Target, a type 11 SAM-dependent methyltransferase from Geobacteraceae: MNEREYERMFRVEDSHWWYAGLHELILETVAGEKHEEPLAILDAGCGTGRLCQLLQSFGTVAGCDASPQALAFSRSRGVSGLFHADLNNVDLGEKRYDVITSIDVLYHQAVTDEENIISRFYRALKPGGLLVLNLVAFEFLRSTHDIAVHTRKRYTLGGLLPSLKGQGYSIEKATYRLGLLFFPIAFYRLAKKLLPRSSQREQVDSDVYLPPSVINSLLLQLVRAENSFLHHCSLPFGTSVYIAARRPLI

Starting design, a 66-residue minibinder: MGLLLLLIIIYFALSSRKDGDSDVDREQRRLIRELIKDSSKGNTPEMREYYRKRFREIRRKKEAER

The site is largely helical. The binder's second helix lies across target H23, E24, L27, E28, R50 and L54. Its third helix reaches target Q56 to G59 and the loop around H35, while its first helix and the following loop sit near target L180, F229 and H232. All structures and binding outcomes here are computed, not measured. Each variant mutates the running best, initially the starting design, and is compared with it.

Problem: What happens when the binder takes F to T at position 12, S to D at 16 and I to T at 32?

Solution: The variant is predicted to bind worse and is dropped. Binder T12 still meets target F229, and position 16 remains peripheral. In the second helix, T32 keeps isoleucine's partners, target E24, L27 and E28, but offers them less nonpolar surface. That may be the cost, although binder R60 also loses its salt bridge to target E36.

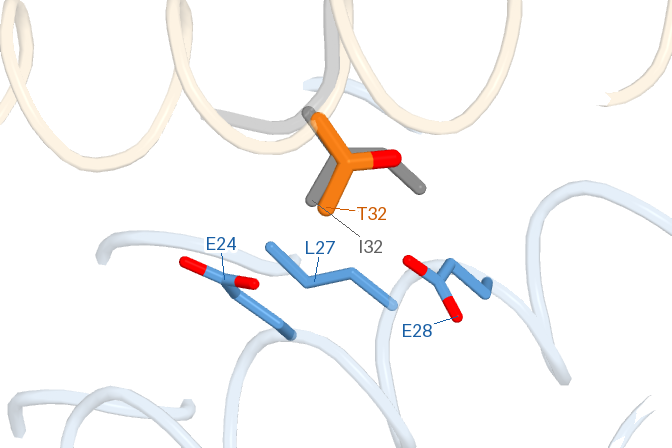
I to T at position 32 beside target E24, L27 and E28, with the old side chain gray, the new one orange and target residues blue. In every panel, a dashed line is a polar contact in that particular model; the description keeps to bonds found in a majority of the models.

Problem: How does the binder fare with I to V at position 9, D to Y at 21 and S to D at 40?

Solution: These mutations are predicted to be tolerated, leaving the running best unchanged. Position 9 stays off the interface, and binder Y21 gives up the loop's hydrogen bond to target H232. Binder D40 gains a salt bridge with target R50 but sits near the like-charged target D14, so attraction and repulsion may cancel.

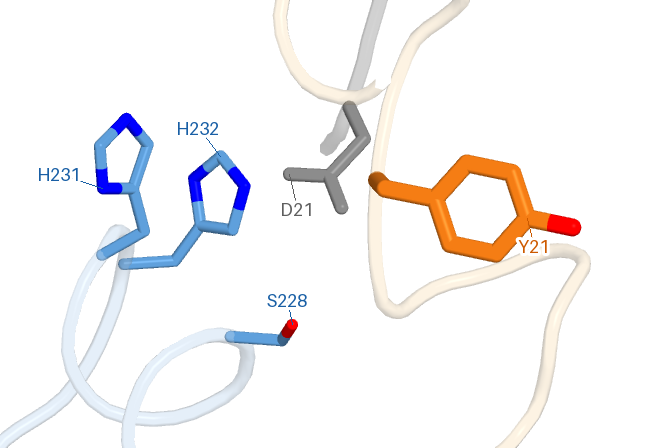
D to Y at position 21, with target S228, H231 and H232.

Problem: What if D to Y at position 21 comes with G to S at 2 and L to G at 5?

Solution: Predicted binding hardly moves, and nothing is kept. Neither N-terminal position holds on to the target. Binder Y21 trades the bond to target H232 for one to S228 and rests against H231, suggesting that this loop can settle in several ways.

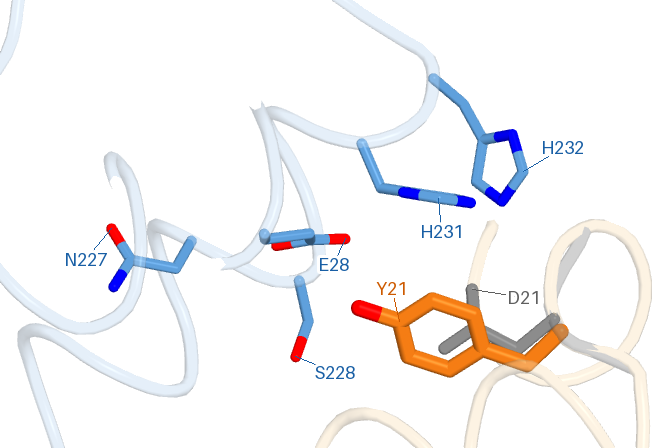
D to Y at position 21, near target N227, S228, H231 and H232.

Problem: What follows from I to T at position 10, D to E at 21 and D to T at 25?

Solution: The set is expected neither to help nor to hurt, so the running best stands. Binder T10 loses isoleucine's contact with target L180, and E21 only grazes target S228 and H232. Binder T25 settles against target H231. Either these edge contacts matter little or the changes offset each other.

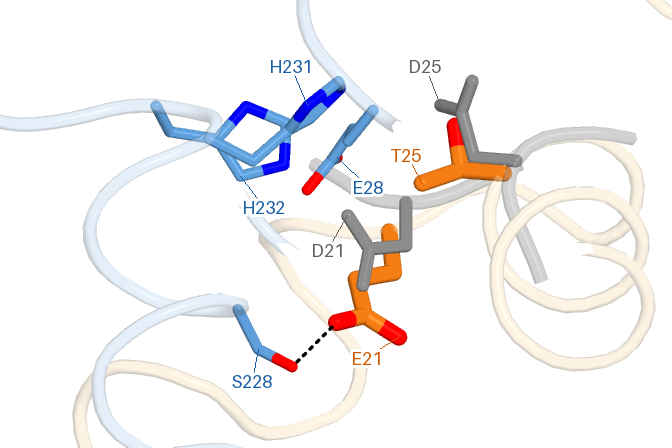
D to E at position 21 and D to T at 25, with target S228, H231 and H232.

Problem: What is the effect of I to L at position 32, I to T at 36 and Y to W at 51?

Solution: The variant is predicted to bind far worse and is discarded. Binder I36 lay against target H23, E24, L27 and L54, whereas the smaller, polar threonine reaches only L54. Binder L32 loses target E24, and W51 leans on target S57. The pose shifts, and binder R33 loses its salt bridge to target E24. An underfilled hydrophobic patch is a plausible cause.

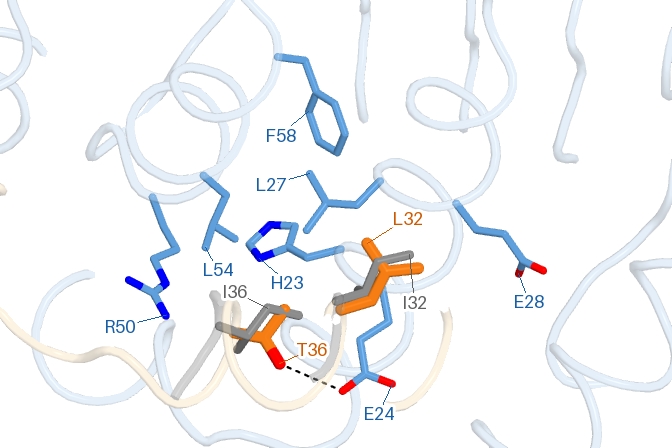
I to T at position 36 and I to L at 32, with target H23, E24, L27 and L54.

Problem: How do F to V at position 12, S to F at 39 and R to L at 48 play out?

Solution: They are predicted to be tolerated, with no gain to carry forward. Binder V12 no longer reaches target F229. Binder F39 keeps the backbone hydrogen bond to target R50, loses the one to Q53, and lays its ring against Q53 and L54. Binder L48 touches target Q56 as arginine did.

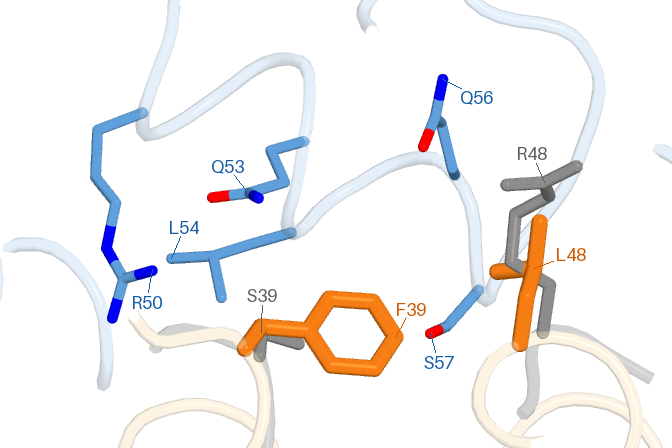
S to F at position 39 and R to L at 48, with target R50, Q53, L54 and Q56.

Problem: What comes of L to Y at position 35, I to M at 36 and N to M at 43?

Solution: The combination is predicted to be advantageous and becomes the running best. Binder L35 touched only target S57. Tyrosine also covers target L27 and L54, and hydrogen-bonds to S57 and the L54 backbone. The long, flexible binder M36 keeps isoleucine's contacts and extends to target A20. Binder M43 abandons asparagine's hydrogen bonds to target Q53 and Q56. Fuller coverage of the hydrophobic patch probably outweighs that loss, though no mutation can be credited alone.

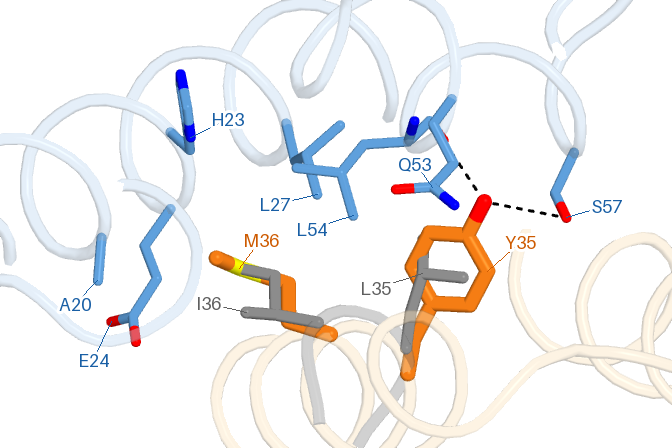
I to M at position 36 and L to Y at 35, with target A20, L27, L54 and S57.

Problem: What happens with M to L at position 1, R to L at 29 and E to V at 63?

Solution: The variant is predicted to bind far worse, with no reliable placement on the target, and is rejected. Binder M1 and E63 had no lasting contacts, and R29 only brushed target E28 and S228. Removing a positive charge near E28 might contribute, but the contacts do not explain so large an effect.

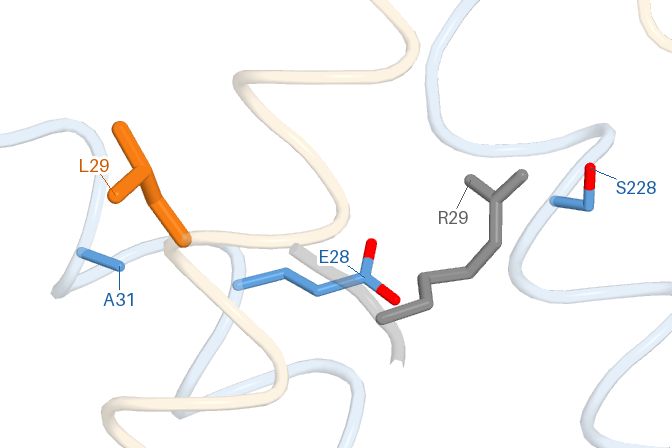
R to L at position 29 near target E28, A31 and S228, with the variant overlaid on the earlier design's pose.

Problem: How does the binder respond to I to L at position 32, S to K at 40 and R to G at 48?

Solution: These mutations are expected to hurt and are not kept. Binder L32 again misses target E24. Binder K40 touches target D14 but lacks serine's hydrogen bonds to D14 and R50. Binder G48 has no side chain to meet target Q56 and S57, and glycine may also loosen the third helix.

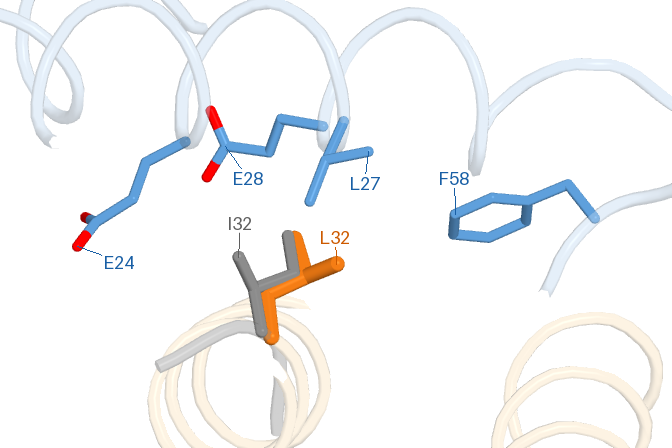
I to L at position 32, with target E24, L27, E28 and F58.

Problem: What about Y to I at position 11, M to W at 36 and S to N at 39?

Solution: Worse binding is predicted, so the running best stays. Position 11 is marginal, and binder N39 preserves the hydrogen bond to target R50. Binder W36 keeps target A20 and L54 and reaches D14, but leaves H23, E24 and L27. The salt bridge from binder R33 to target E24 also disappears. A broad, rigid ring seems to fit here less well than methionine.

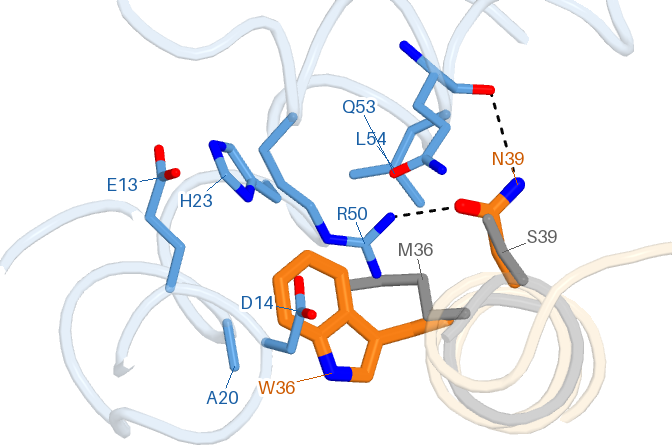
M to W at position 36 and S to N at 39, with target D14, A20, R50 and L54.

Problem: What results from Q to E at position 28, F to H at 55 and R to K at 60?

Solution: The set is predicted to be damaging and is dropped. Binder E28 lies against target A31, which glutamine only skimmed. Binder H55 still meets target F58, but with a more polar ring, and K60 loses the salt bridge to target E36. The pose shifts, and binder Y35 loses its bond to target S57, perhaps because the third helix is less firmly anchored.

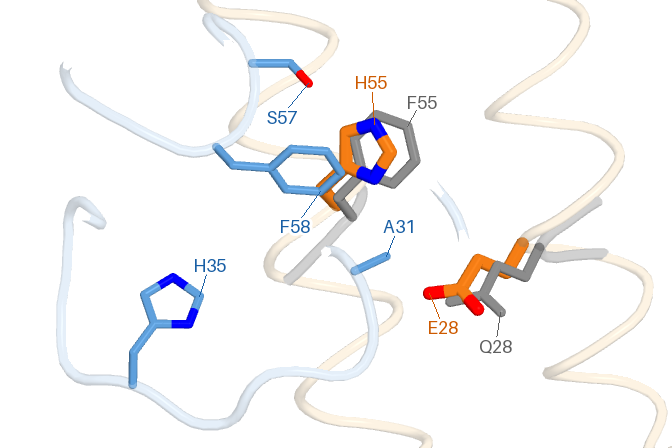
F to H at position 55 and Q to E at 28, with target A31, S57 and F58.

Problem: What do L to A at position 4, S to G at 16 and D to Y at 21 do?

Solution: They are predicted to make little difference and are not adopted. Positions 4 and 16 have no stable partners before or after. Binder Y21 replaces hydrogen bonds to target S228 and H232 with simple contact against H232, so those bonds appear dispensable.

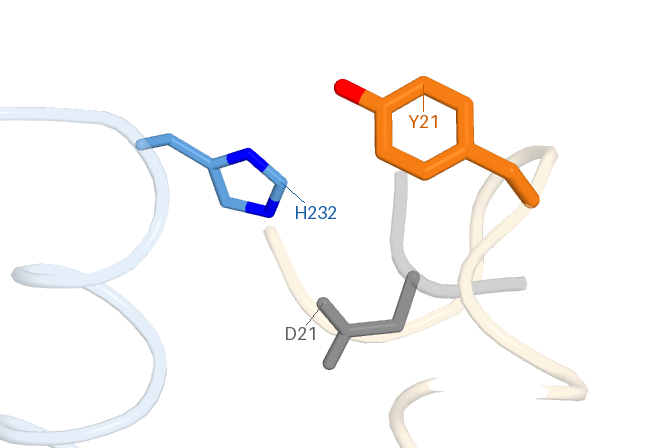
D to Y at position 21 beside target H232, with the old binder overlaid on the new pose.

Problem: How do R to T at position 48, F to S at 55 and R to K at 56 turn out?

Solution: This variant is predicted to bind worse and is set aside. Binder T48 still touches target Q56 but no longer hydrogen-bonds to it. Binder S55 scarcely reaches target F58, and K56 lets go of target H35 and E36. Binder Y35 and S40 lose hydrogen bonds too, consistent with a weakened third helix unsettling the second.

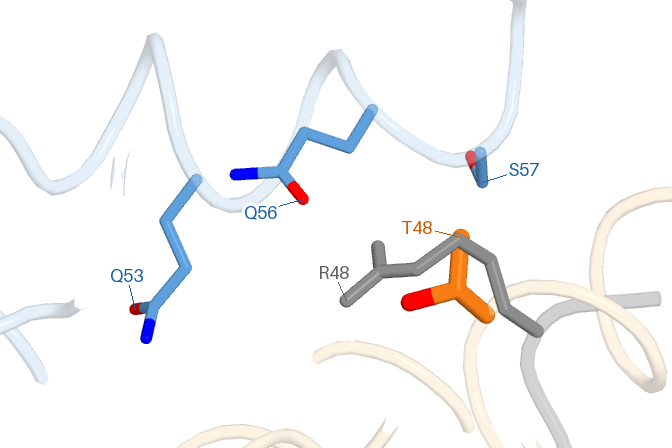
R to T at position 48, with target Q53, Q56 and S57.

Problem: What is the outcome of L to Q at position 4, D to Y at 19 and S to R at 40?

Solution: They are predicted to be tolerated, and the running best is unchanged. Binder Q4 stays clear of the target. Binder Y19 gains contact with target F229 and bonds to H232 through its backbone. Binder R40 hydrogen-bonds to the backbone of target D14 and touches S15, but its charge near target R50 may offset any gain.

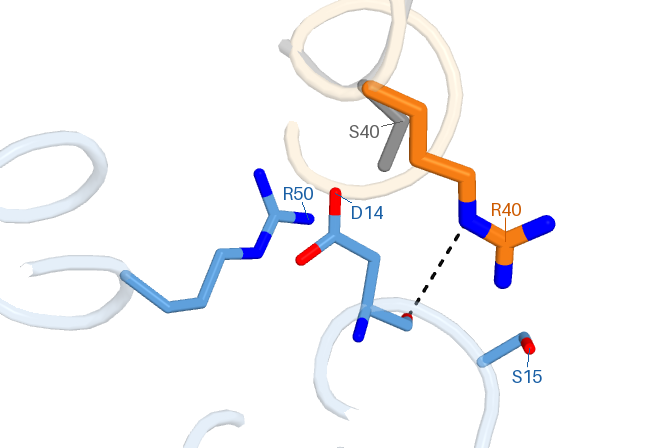
S to R at position 40, with target D14, S15 and R50.

Problem: What happens with R to K at position 29, M to K at 36 and R to T at 52?

Solution: The mutations are expected to hurt and are not retained. Binder K29 gains a hydrogen bond to target S228, and T52 gains one to the backbone of target S57. Binder K36 loses target H23 but forms a salt bridge with E24 and bonds to the A20 backbone. These polar gains may not repay the cost of shielding a charge from water beside target L27 and L54.

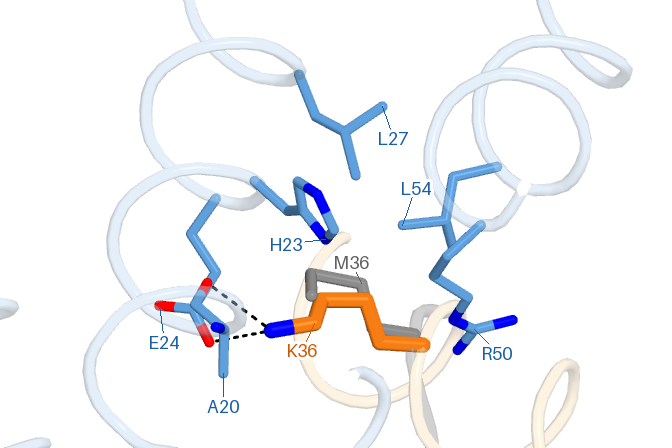
M to K at position 36, with target A20, H23, E24, L27 and L54.

Problem: How does the binder do with R to H at position 33, R to K at 52 and R to Q at 59?

Solution: The predicted effect is neutral, so none is kept. Binder H33 exchanges a salt bridge with target E24, and repulsion from R224, for hydrogen bonds to both. Binder K52 rests more fully on target S57. Binder Q59 loses the salt bridge to target E36 and moves its backbone partner from target E33 to G32. The trades seem roughly even.

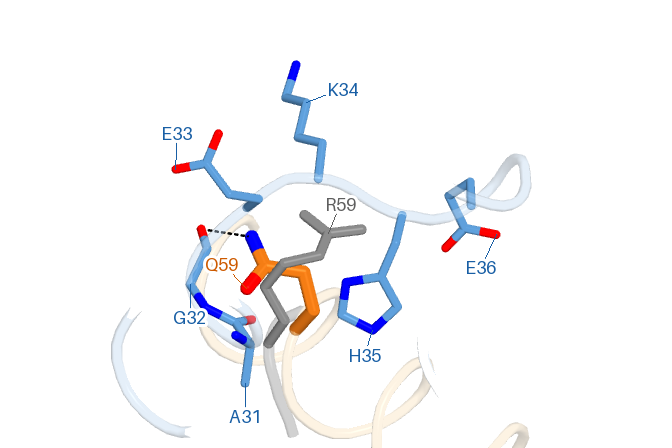
R to Q at position 59, with target G32, E33, H35 and E36.

Problem: What follows from Y to R at position 11, D to L at 19 and R to H at 59?

Solution: This variant is predicted to bind better and becomes the running best. Binder R11 makes no lasting contact. Binder D19 touched target H232, and leucine adds the hydrophobic F229. Binder H59 gives up the salt bridge to target E36, but hydrogen-bonds to the G32 backbone and nestles along G32 to H35. Close fit may explain the gain, yet Y19 and Q59 made similar contacts in variants that did not improve, so the credit is uncertain.

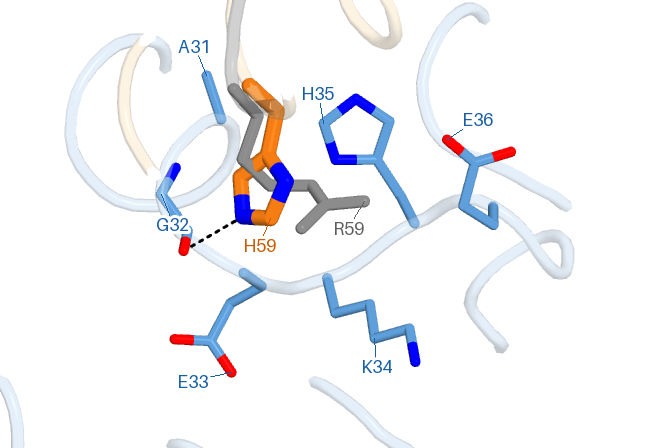
R to H at position 59, with target G32, E33, K34 and H35.

Problem: What comes of L to A at position 14, D to F at 21 and R to K at 29?

Solution: The mutations are predicted to be tolerated, and the running best holds. Position 14 stays out of contact, and binder F21 loses the hydrogen bonds to target S228 and H232. Binder K29 preserves arginine's salt bridge with target E28 and its contact with S228, so either positive residue seems to serve.

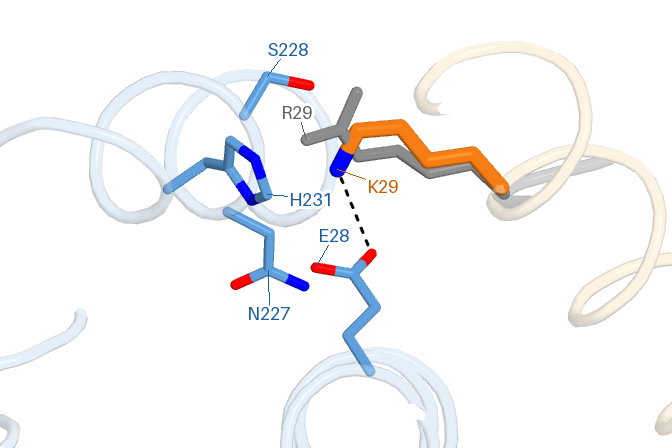
R to K at position 29, with target E28, N227, S228 and H231.

The best design overall is predicted to bind better than the start, with a confidently modelled interface. It carries Y to R at position 11, D to L at 19, L to Y at 35, I to M at 36, N to M at 43 and R to H at 59.

Final design: MGLLLLLIIIRFALSSRKLGDSDVDREQRRLIREYMKDSSKGMTPEMREYYRKRFREIHRKKEAER

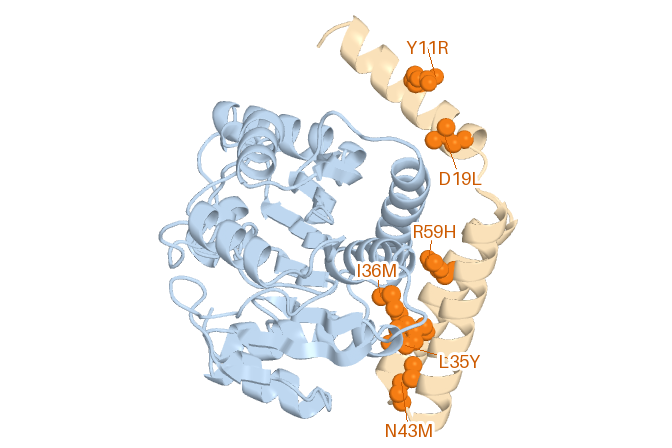
The whole final complex, with the target pale blue, the binder pale orange and side chains that differ from the start as orange spheres.

For this target, the predictions favor a hydrophobic second helix over target L27 and L54: isoleucine at binder position 32, tyrosine at 35 to combine coverage with hydrogen bonding, and a long, flexible, uncharged methionine at 36. They favor phenylalanine at 55 against target F58, leucine at 19 against target F229, and histidine at 59 along the target's G32 to H35 loop.

Around these, the predictions favor a positive residue at binder position 29 near target E28, and arginine or histidine at 33 near target E24. Binder position 21 accepts varied side chains, as does much of the N-terminal end. The mutations to avoid, judging from combined variants, are threonine or leucine at 32, small polar, bulky or charged residues at 36, polar residues at 55, glycine or threonine at 48, and possibly leucine at 29.